Molecular recognition of a Penicillium lipid transfer protein by a minibinder

The target was a phosphatidylglycerol/phosphatidylinositol transfer protein from Penicillium, or possibly one domain of it. Its site combined a largely nonpolar strand surface with a neighbouring loop rich in proline and phenylalanine.

Target sequence: MKFSKFAFPIFLASTLATSTSDFEWKSCGLDSDIFHPLEVEMSPDSPKSGEPVNINFKGTLSKPIEDGSSALVTVHMNFIKIYQKEVDICGDFLDGTGISCPIPPGDLSITKTYMRGFPDFPPMIITTHVKAYTADEADIACLVLMLDKPARFDLK

Starting binder, 85 residues: MVLSIDARKEDGIIYVRVLLEDEDGDRYTADRRIRANASPLLSDSPLLTVFRLRDEDGDEYFEFVVVDQDDGEILSATRFYPKDQ

In silico complex, binder last:
Amino acid sequence: MKFSKFAFPIFLASTLATSTSDFEWKSCGLDSDIFHPLEVEMSPDSPKSGEPVNINFKGTLSKPIEDGSSALVTVHMNFIKIYQKEVDICGDFLDGTGISCPIPPGDLSITKTYMRGFPDFPPMIITTHVKAYTADEADIACLVLMLDKPARFDLK
Amino acid sequence: MVLSIDARKEDGIIYVRVLLEDEDGDRYTADRRIRANASPLLSDSPLLTVFRLRDEDGDEYFEFVVVDQDDGEILSATRFYPKDQ
């Protein structure tokens, strides 16, 4: 084998961009929750400093989401709380998404855009806990989002 | 938007001056006295948090992170090496 284009099989084996998955999510909710999450996606997967970031929430609703629904959002960086606020789902969260309350039951896809994105920051773990509930305190959702910027060299 | 951060360490307290500009272009100076390893008790937005970290060479540094308390967005993250003082 004398092809220079071939000469890097280790490079072809699996080193291409497989270490760029920084985002994970899980449900901390119950089957009785109003929102049944199927997927939460961050786009782009490894955003550059200052690049807008989209978070898409997909799932199903067993009941409508009405005005007065709220979420307690808690953010930690490396296990230090940097933000905690109760947000109005139908106002603050849905603003700019093109969706308004009441949100009918059935399939749901919501994209929230963060235009400022992230500044350049060191390898850290950002954890977002979302606990959502109705005005009558019925459970809507419980989500944990985790962005883990790895300690590996980020030369790309 | 954070325009500048000046910091110095004396007797376990970090003295910070942060120059900020809001979206209307108005500027203000935030002078803070921050214990490393503690979140400041602030009622205003933005909030400065300081992390003690090590780089790949093992050198200690502090990361100054400014977070908008209205929407939770990270506005700035700036590194300070106390040993370069």

The binder laid its strands against the target's Met77, Ile80, Ile82 and Met124, and also met the loop from Arg116 to Pro123. All structures and outcomes here were computed, not measured. Every swap was in the binder, and each candidate was built from and compared with the best design so far, initially the starting one.

1. Asp70 to Glu with Ile74 to Pro made predicted binding much weaker. The backbone of Asp70 had hydrogen-bonded to the target's Tyr83 and Lys85, while Ile74 had rested on its Met77 and Pro119. The candidate could not be placed reliably. Proline restricts the backbone and may have distorted this binder loop.

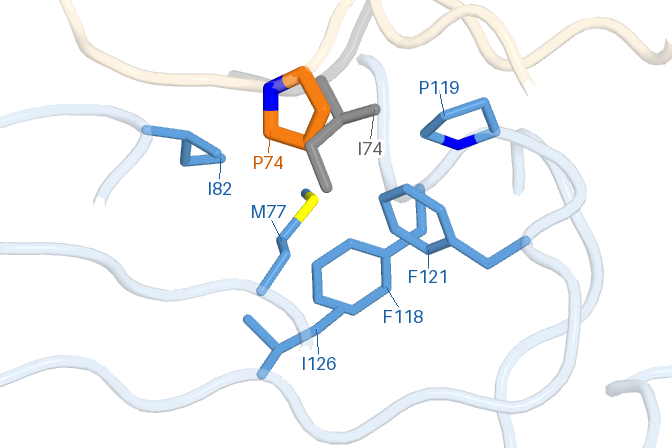
Ile74 to Pro near the target's Met77, Pro119 and Phe121, with the old side chain gray, the new one orange and target residues blue. Here and below, any dashes link polar atoms that lie close in one sampled model; the text counts only contacts that most of the models share.

2. Thr49 to Val and Glu63 to Gln were together predicted to diminish binding. Thr49 had contacted the target's Ile82, and Glu63 its Pro122. Both swaps roughly preserved shape, yet the binding mode became uncertain, and the old contacts did not explain why.

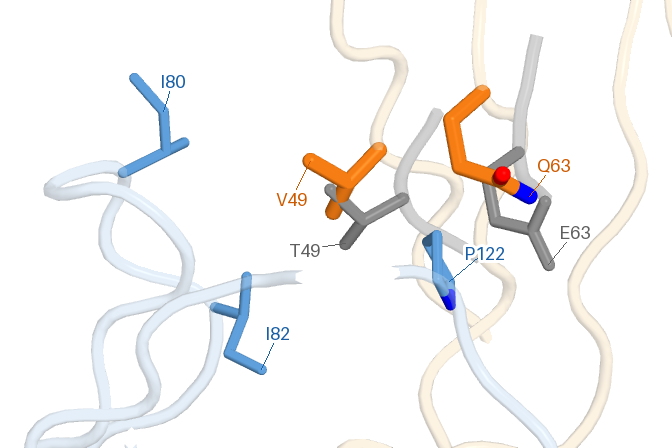
Thr49 to Val and Glu63 to Gln, with the target's Ile80, Ile82 and Pro122.

3. With Phe51 to Met and Asp70 to Glu, the modelled interaction got weaker. Phe51 had sat against the target's Met77, Ile80 and Met124. No dependable complex emerged. Flexible methionine may have covered this patch less well than a flat ring, although the loop swap could also have contributed.

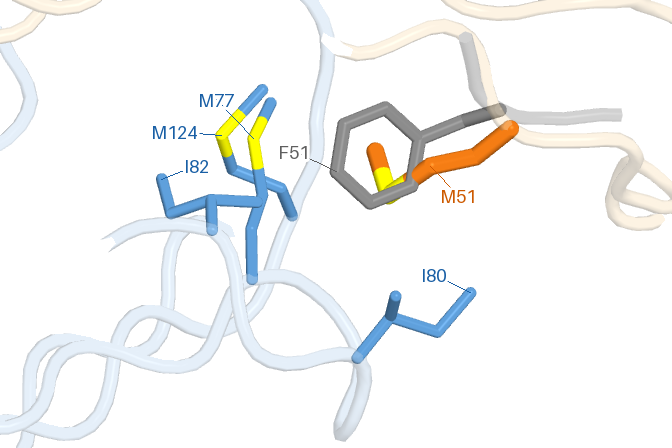
Phe51 to Met beside the target's Met77, Ile80 and Met124.

4. Phe51 to Tyr plus Glu56 to Gln was predicted to be strongly deleterious. Glu56 had lain against the target's Phe153, and the new arrangement was unresolved. Tyrosine kept the ring but added a hydroxyl, which may have been costly to bury in a nonpolar patch.

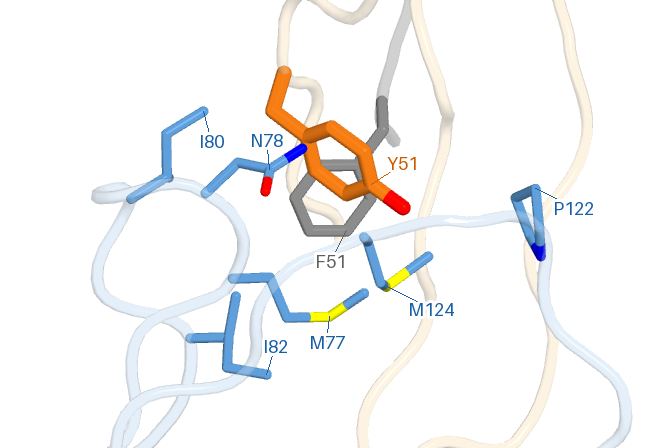
Phe51 to Tyr among the target's Met77, Asn78, Ile80 and Met124.

5. Ala7 to Pro and Pro46 to Val made predicted binding stronger. Neither strand position touched the target consistently before or after, so the contacts offered no explanation. An indirect effect was possible, since valine suits a strand better than proline, though the other swap introduced a proline. Both were carried forward.

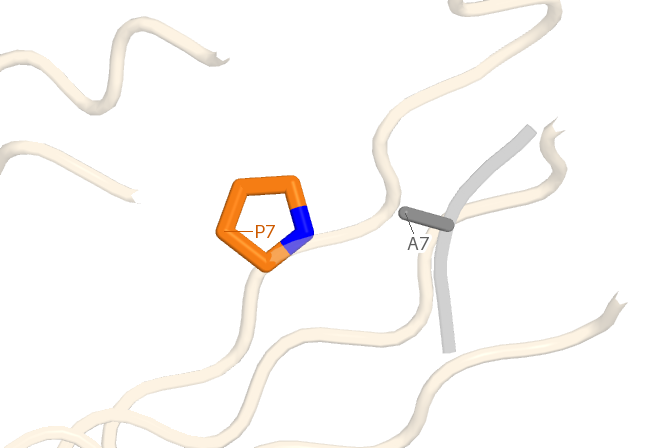
Ala7 to Pro, with the old binder laid onto the new pose and no target residue near enough to draw.

6. Leu53 to Gln with Glu56 to Lys was predicted to diminish binding sharply. Leu53 had leaned on the target's Pro122, while Glu56 now only grazed its Arg152. The pair removed a nonpolar side chain and reversed a charge, but without a trustworthy pose the cause remained open.

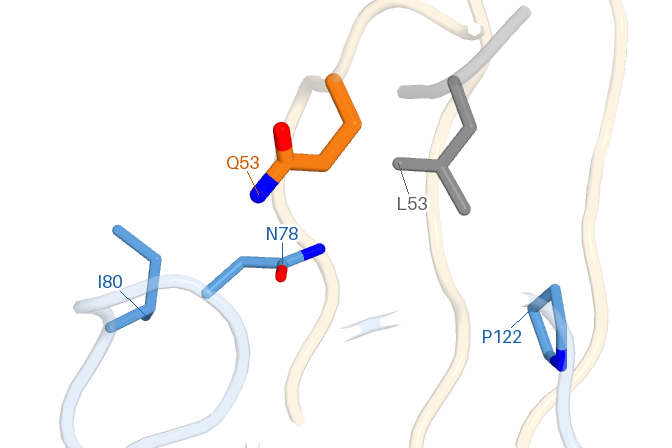
Leu53 to Gln near the target's Asn78, Ile80 and Pro122.

7. Combining Leu53 to Ile, Val65 to Ala, Gln69 to Asp and Tyr81 to Ser made the modelled interaction much weaker. Leu53 and Val65 had met the target's Pro122 and Met77, respectively, and Gln69 had hydrogen-bonded to its Ile82 backbone. Tyr81 had no lasting contact. Placement became unreliable, perhaps because alanine covered less surface or aspartate could not donate a side-chain hydrogen bond.

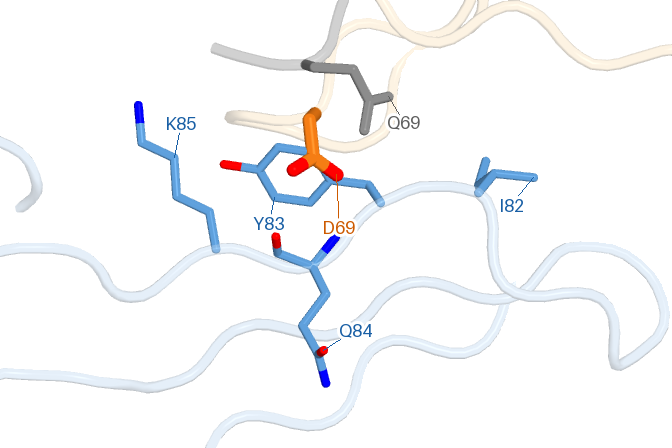
Gln69 to Asp beside the target's Ile82, Tyr83 and Lys85, with the candidate laid onto the earlier pose.

8. Ser39 to Ala, Phe51 to Tyr, Glu56 to Asp and Gln69 to Met left predicted binding far weaker. Ser39 and Glu56 had made little or no contact. No clear pose was found, and suspicion fell on the hydroxyl added at position 51 and the loss of Gln69's hydrogen-bonding amide.

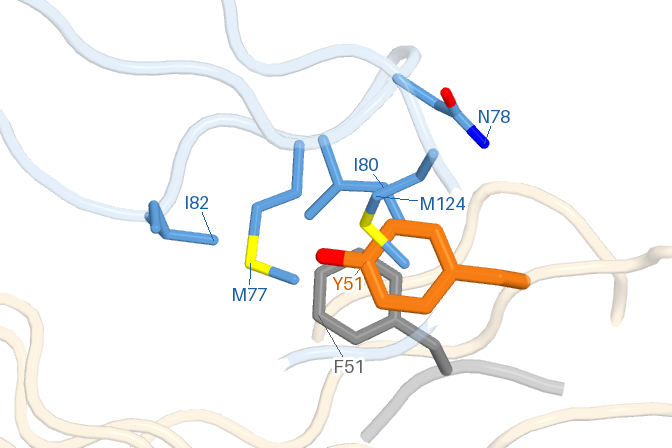
Phe51 to Tyr against the target's Met77, Asn78, Ile80 and Met124.

9. Leu41 to Pro, Leu53 to Gln, Glu56 to Lys and Glu63 to Thr were jointly predicted to boost binding. Gln53 traded leucine's contact with the target's Pro122 for a hydrogen bond to its Pro123 backbone and contact with Met124. Thr63 stayed on that Pro122, joined by the binder's Tyr61 and Arg79. Lys56 brushed the target's Asp154, and position 41 remained without steady contact. Candidate 6 had carried the same swaps at 53 and 56, so the difference lay in adding Pro41, Thr63 or both. The shorter, uncharged threonine may have let the target loop settle closer. All four were kept.

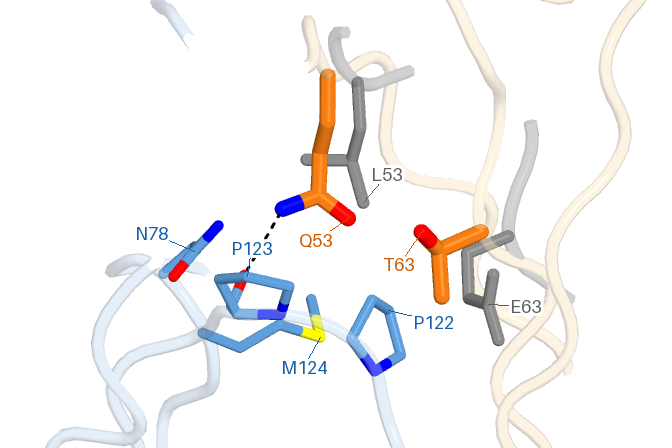
Leu53 to Gln and Glu63 to Thr, with the target's Pro122, Pro123 and Met124.

10. After Phe51 to Ile and Gln53 to Arg, predicted binding was much weaker. These positions had shared the target's Met124, and Gln53 had bonded to its Pro123 backbone. The complex became ill-defined. Isoleucine lacked the ring's breadth, and arginine may have been too long to preserve the bond.

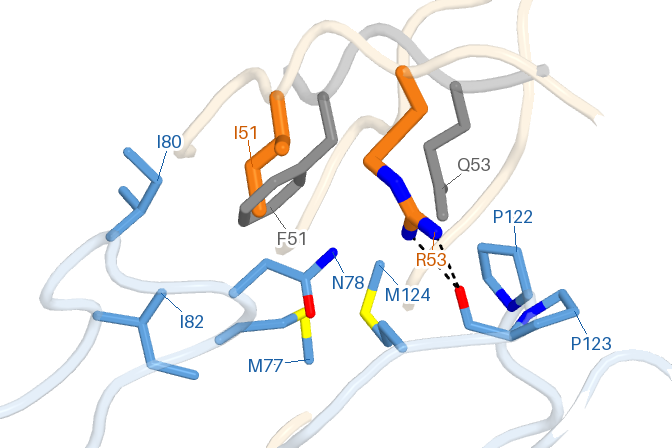
Phe51 to Ile and Gln53 to Arg near the target's Met77, Ile80, Pro123 and Met124.

11. Pro40 to Val with Leu47 to Arg made the modelled interaction much stronger. Pro40 had skimmed the target's Arg116 and Leu47 had rested on its Ile82, but neither replacement held a steady contact. Instead, the binder's Asn37 reached the target's Ile80, and its Lys56 settled against the target's Ala151. The benefit may have come from a subtle reseating of the binder. Both swaps were retained.

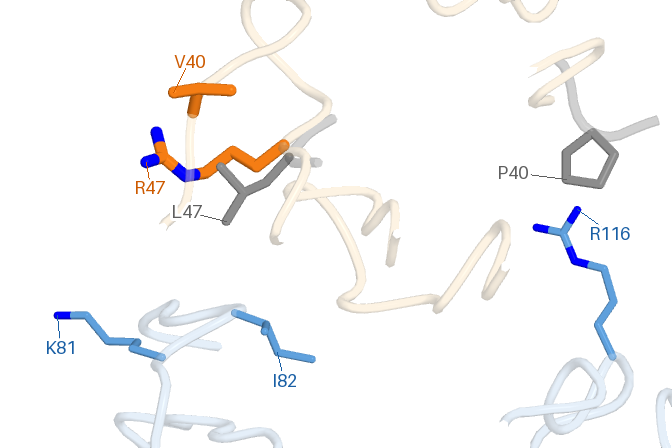
Leu47 to Arg and Pro40 to Val, with the target's Lys81, Ile82 and Arg116.

12. Phe51 to Leu, Asp70 to Leu, Gly72 to Glu and Arg79 to Gln were predicted to be highly deleterious. Asp70 and Gly72 had bordered the target's Lys85 and Tyr83, while Arg79 had lain on its Pro122 and formed a salt bridge with its Asp154. The pose was uncertain. Losing the ring, the positive charge or glycine's flexibility could each have mattered.

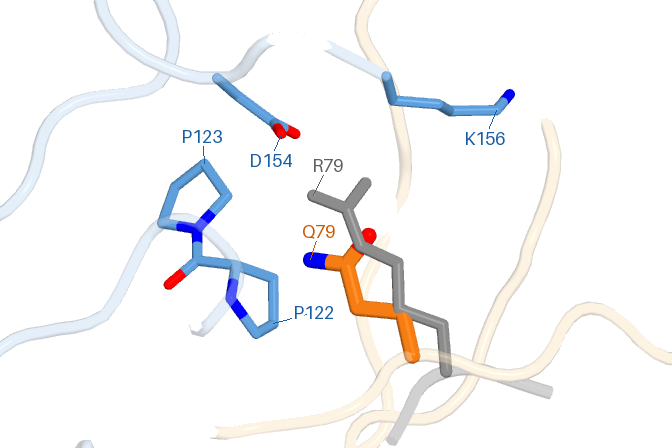
Arg79 to Gln near the target's Pro122 and Asp154, with the candidate laid onto the earlier pose.

13. Gln53 to Val, Asp55 to Asn, Ser76 to His and Arg79 to Lys greatly weakened predicted binding. Val53 lost the hydrogen bond to the target's Pro123, Asn55 lost a salt bridge to its Lys156, and His76 lost a faint contact with its Pro119. Lys79 still touched the target's Pro122 but no longer paired with Asp154, suggesting that charge alone was insufficient. The binder's Lys56 and Ala77 also disengaged, and new bonds from its Asp70 did not compensate.

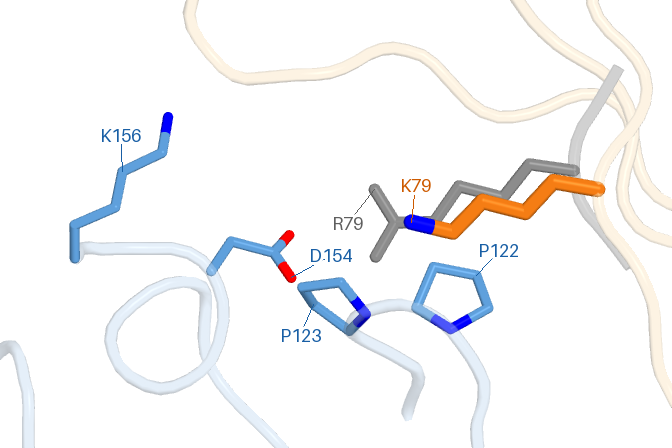
Arg79 to Lys beside the target's Pro122, Asp154 and Lys156.

14. The modelled interaction got far weaker with Phe51 to Leu, Lys56 to Glu, Val67 to Lys and Arg79 to Lys. Lys56 had contacted the target's Ala151, and Val67 its Ile82. No pose could be trusted. Besides giving up the ring and the arginine, this candidate put a charge at a nonpolar contact, a plausible further cost.

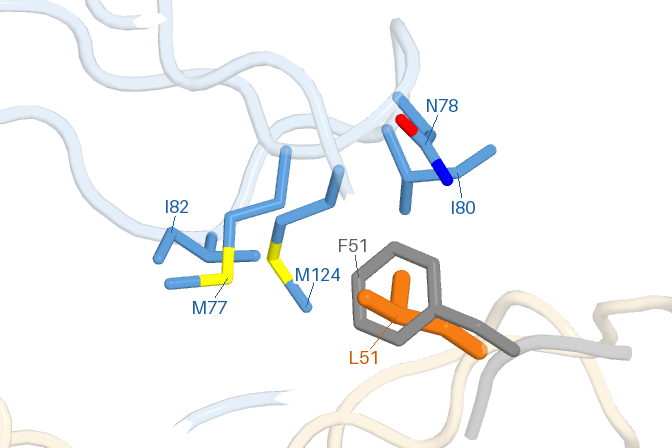
Phe51 to Leu among the target's Met77, Ile80, Ile82 and Met124.

15. Gln69 to Val and Ile74 to Thr were predicted to diminish binding greatly. Val69 lost the hydrogen bond to the target's Ile82 backbone and only grazed its Tyr83 and Lys85. Thr74 kept the target's Pro119 and added Phe121, though it brought a polar group to a nonpolar surface. The binder's Thr63 and Asp70 gained contacts, while its Lys56 lost one. The missing backbone bond may have outweighed these gains.

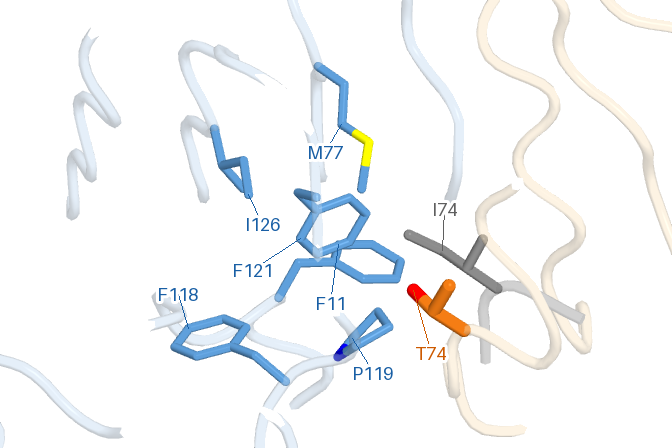
Ile74 to Thr near the target's Met77, Pro119 and Phe121.

16. With Asp55 to Leu and Arg79 to Ile, predicted binding was far weaker. The salt bridges to the target's Lys156 and Asp154 vanished, and neither new side chain found a steady partner. The binder shifted, gaining contacts with the target's Tyr83 and Met124 but losing those of its own Lys56, Tyr61 and Ala77. The charged pair had probably helped hold it in register.

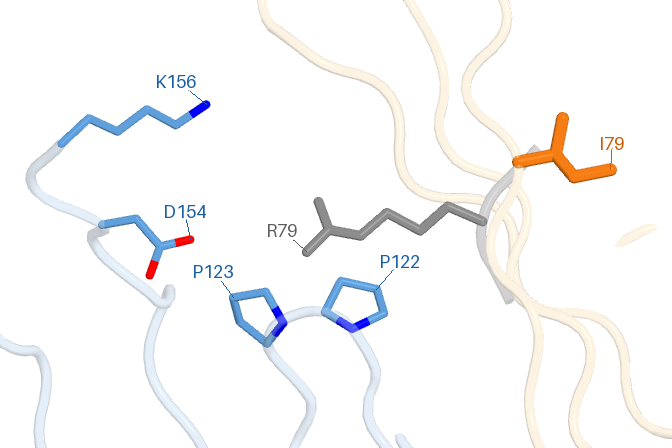
Arg79 to Ile, with the target's Pro122, Asp154 and Lys156.

The best design overall was candidate 11, which accumulated the swaps of candidates 5, 9 and 11. Its interface was modelled with confidence, and its predicted binding was far stronger than at the start.

Final sequence: MVLSIDPRKEDGIIYVRVLLEDEDGDRYTADRRIRANASVPLSDSVRLTVFRQRDKDGDEYFTFVVVDQDDGEILSATRFYPKDQ

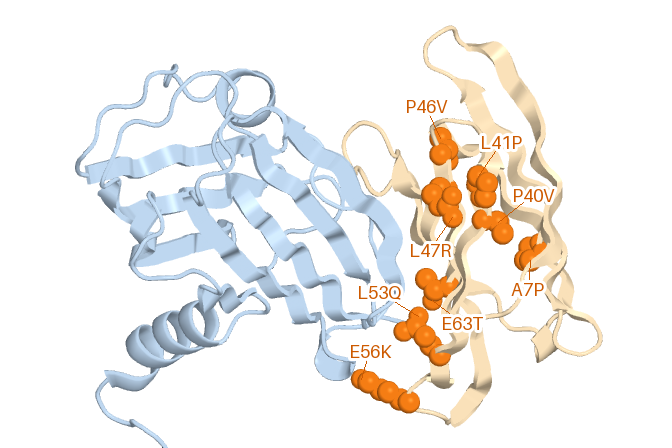
The whole final complex, with the target pale blue, the binder pale orange and side chains that differ from the start as orange spheres.

Because swaps always came in groups, preferences at single positions remained inferences. The predictions favored a nonpolar centre, with the binder's Phe51 against the target's Met77, Ile80 and Met124, flanked by compact Thr49, Val65 and Val67. Along the target's proline-rich loop, they favored the binder's Tyr61, Thr63, Ile74 and Ala77.

Around this centre, they favored polar groups of suitable reach. The binder's Gln53 and Gln69 bonded to the target backbone at Pro123 and Ile82, while its Asp55, Glu73 and Arg79 paired with the target's Lys156, Arg116 and Asp154, respectively. Val40 and Arg47 in the binder were favored together despite making no steady contact. The predictions argued against replacing Phe51, even with tyrosine, disturbing Gln69, Asp70 or Ile74, or giving up the salt bridges of Asp55 and Arg79: every candidate that did so had weaker predicted binding.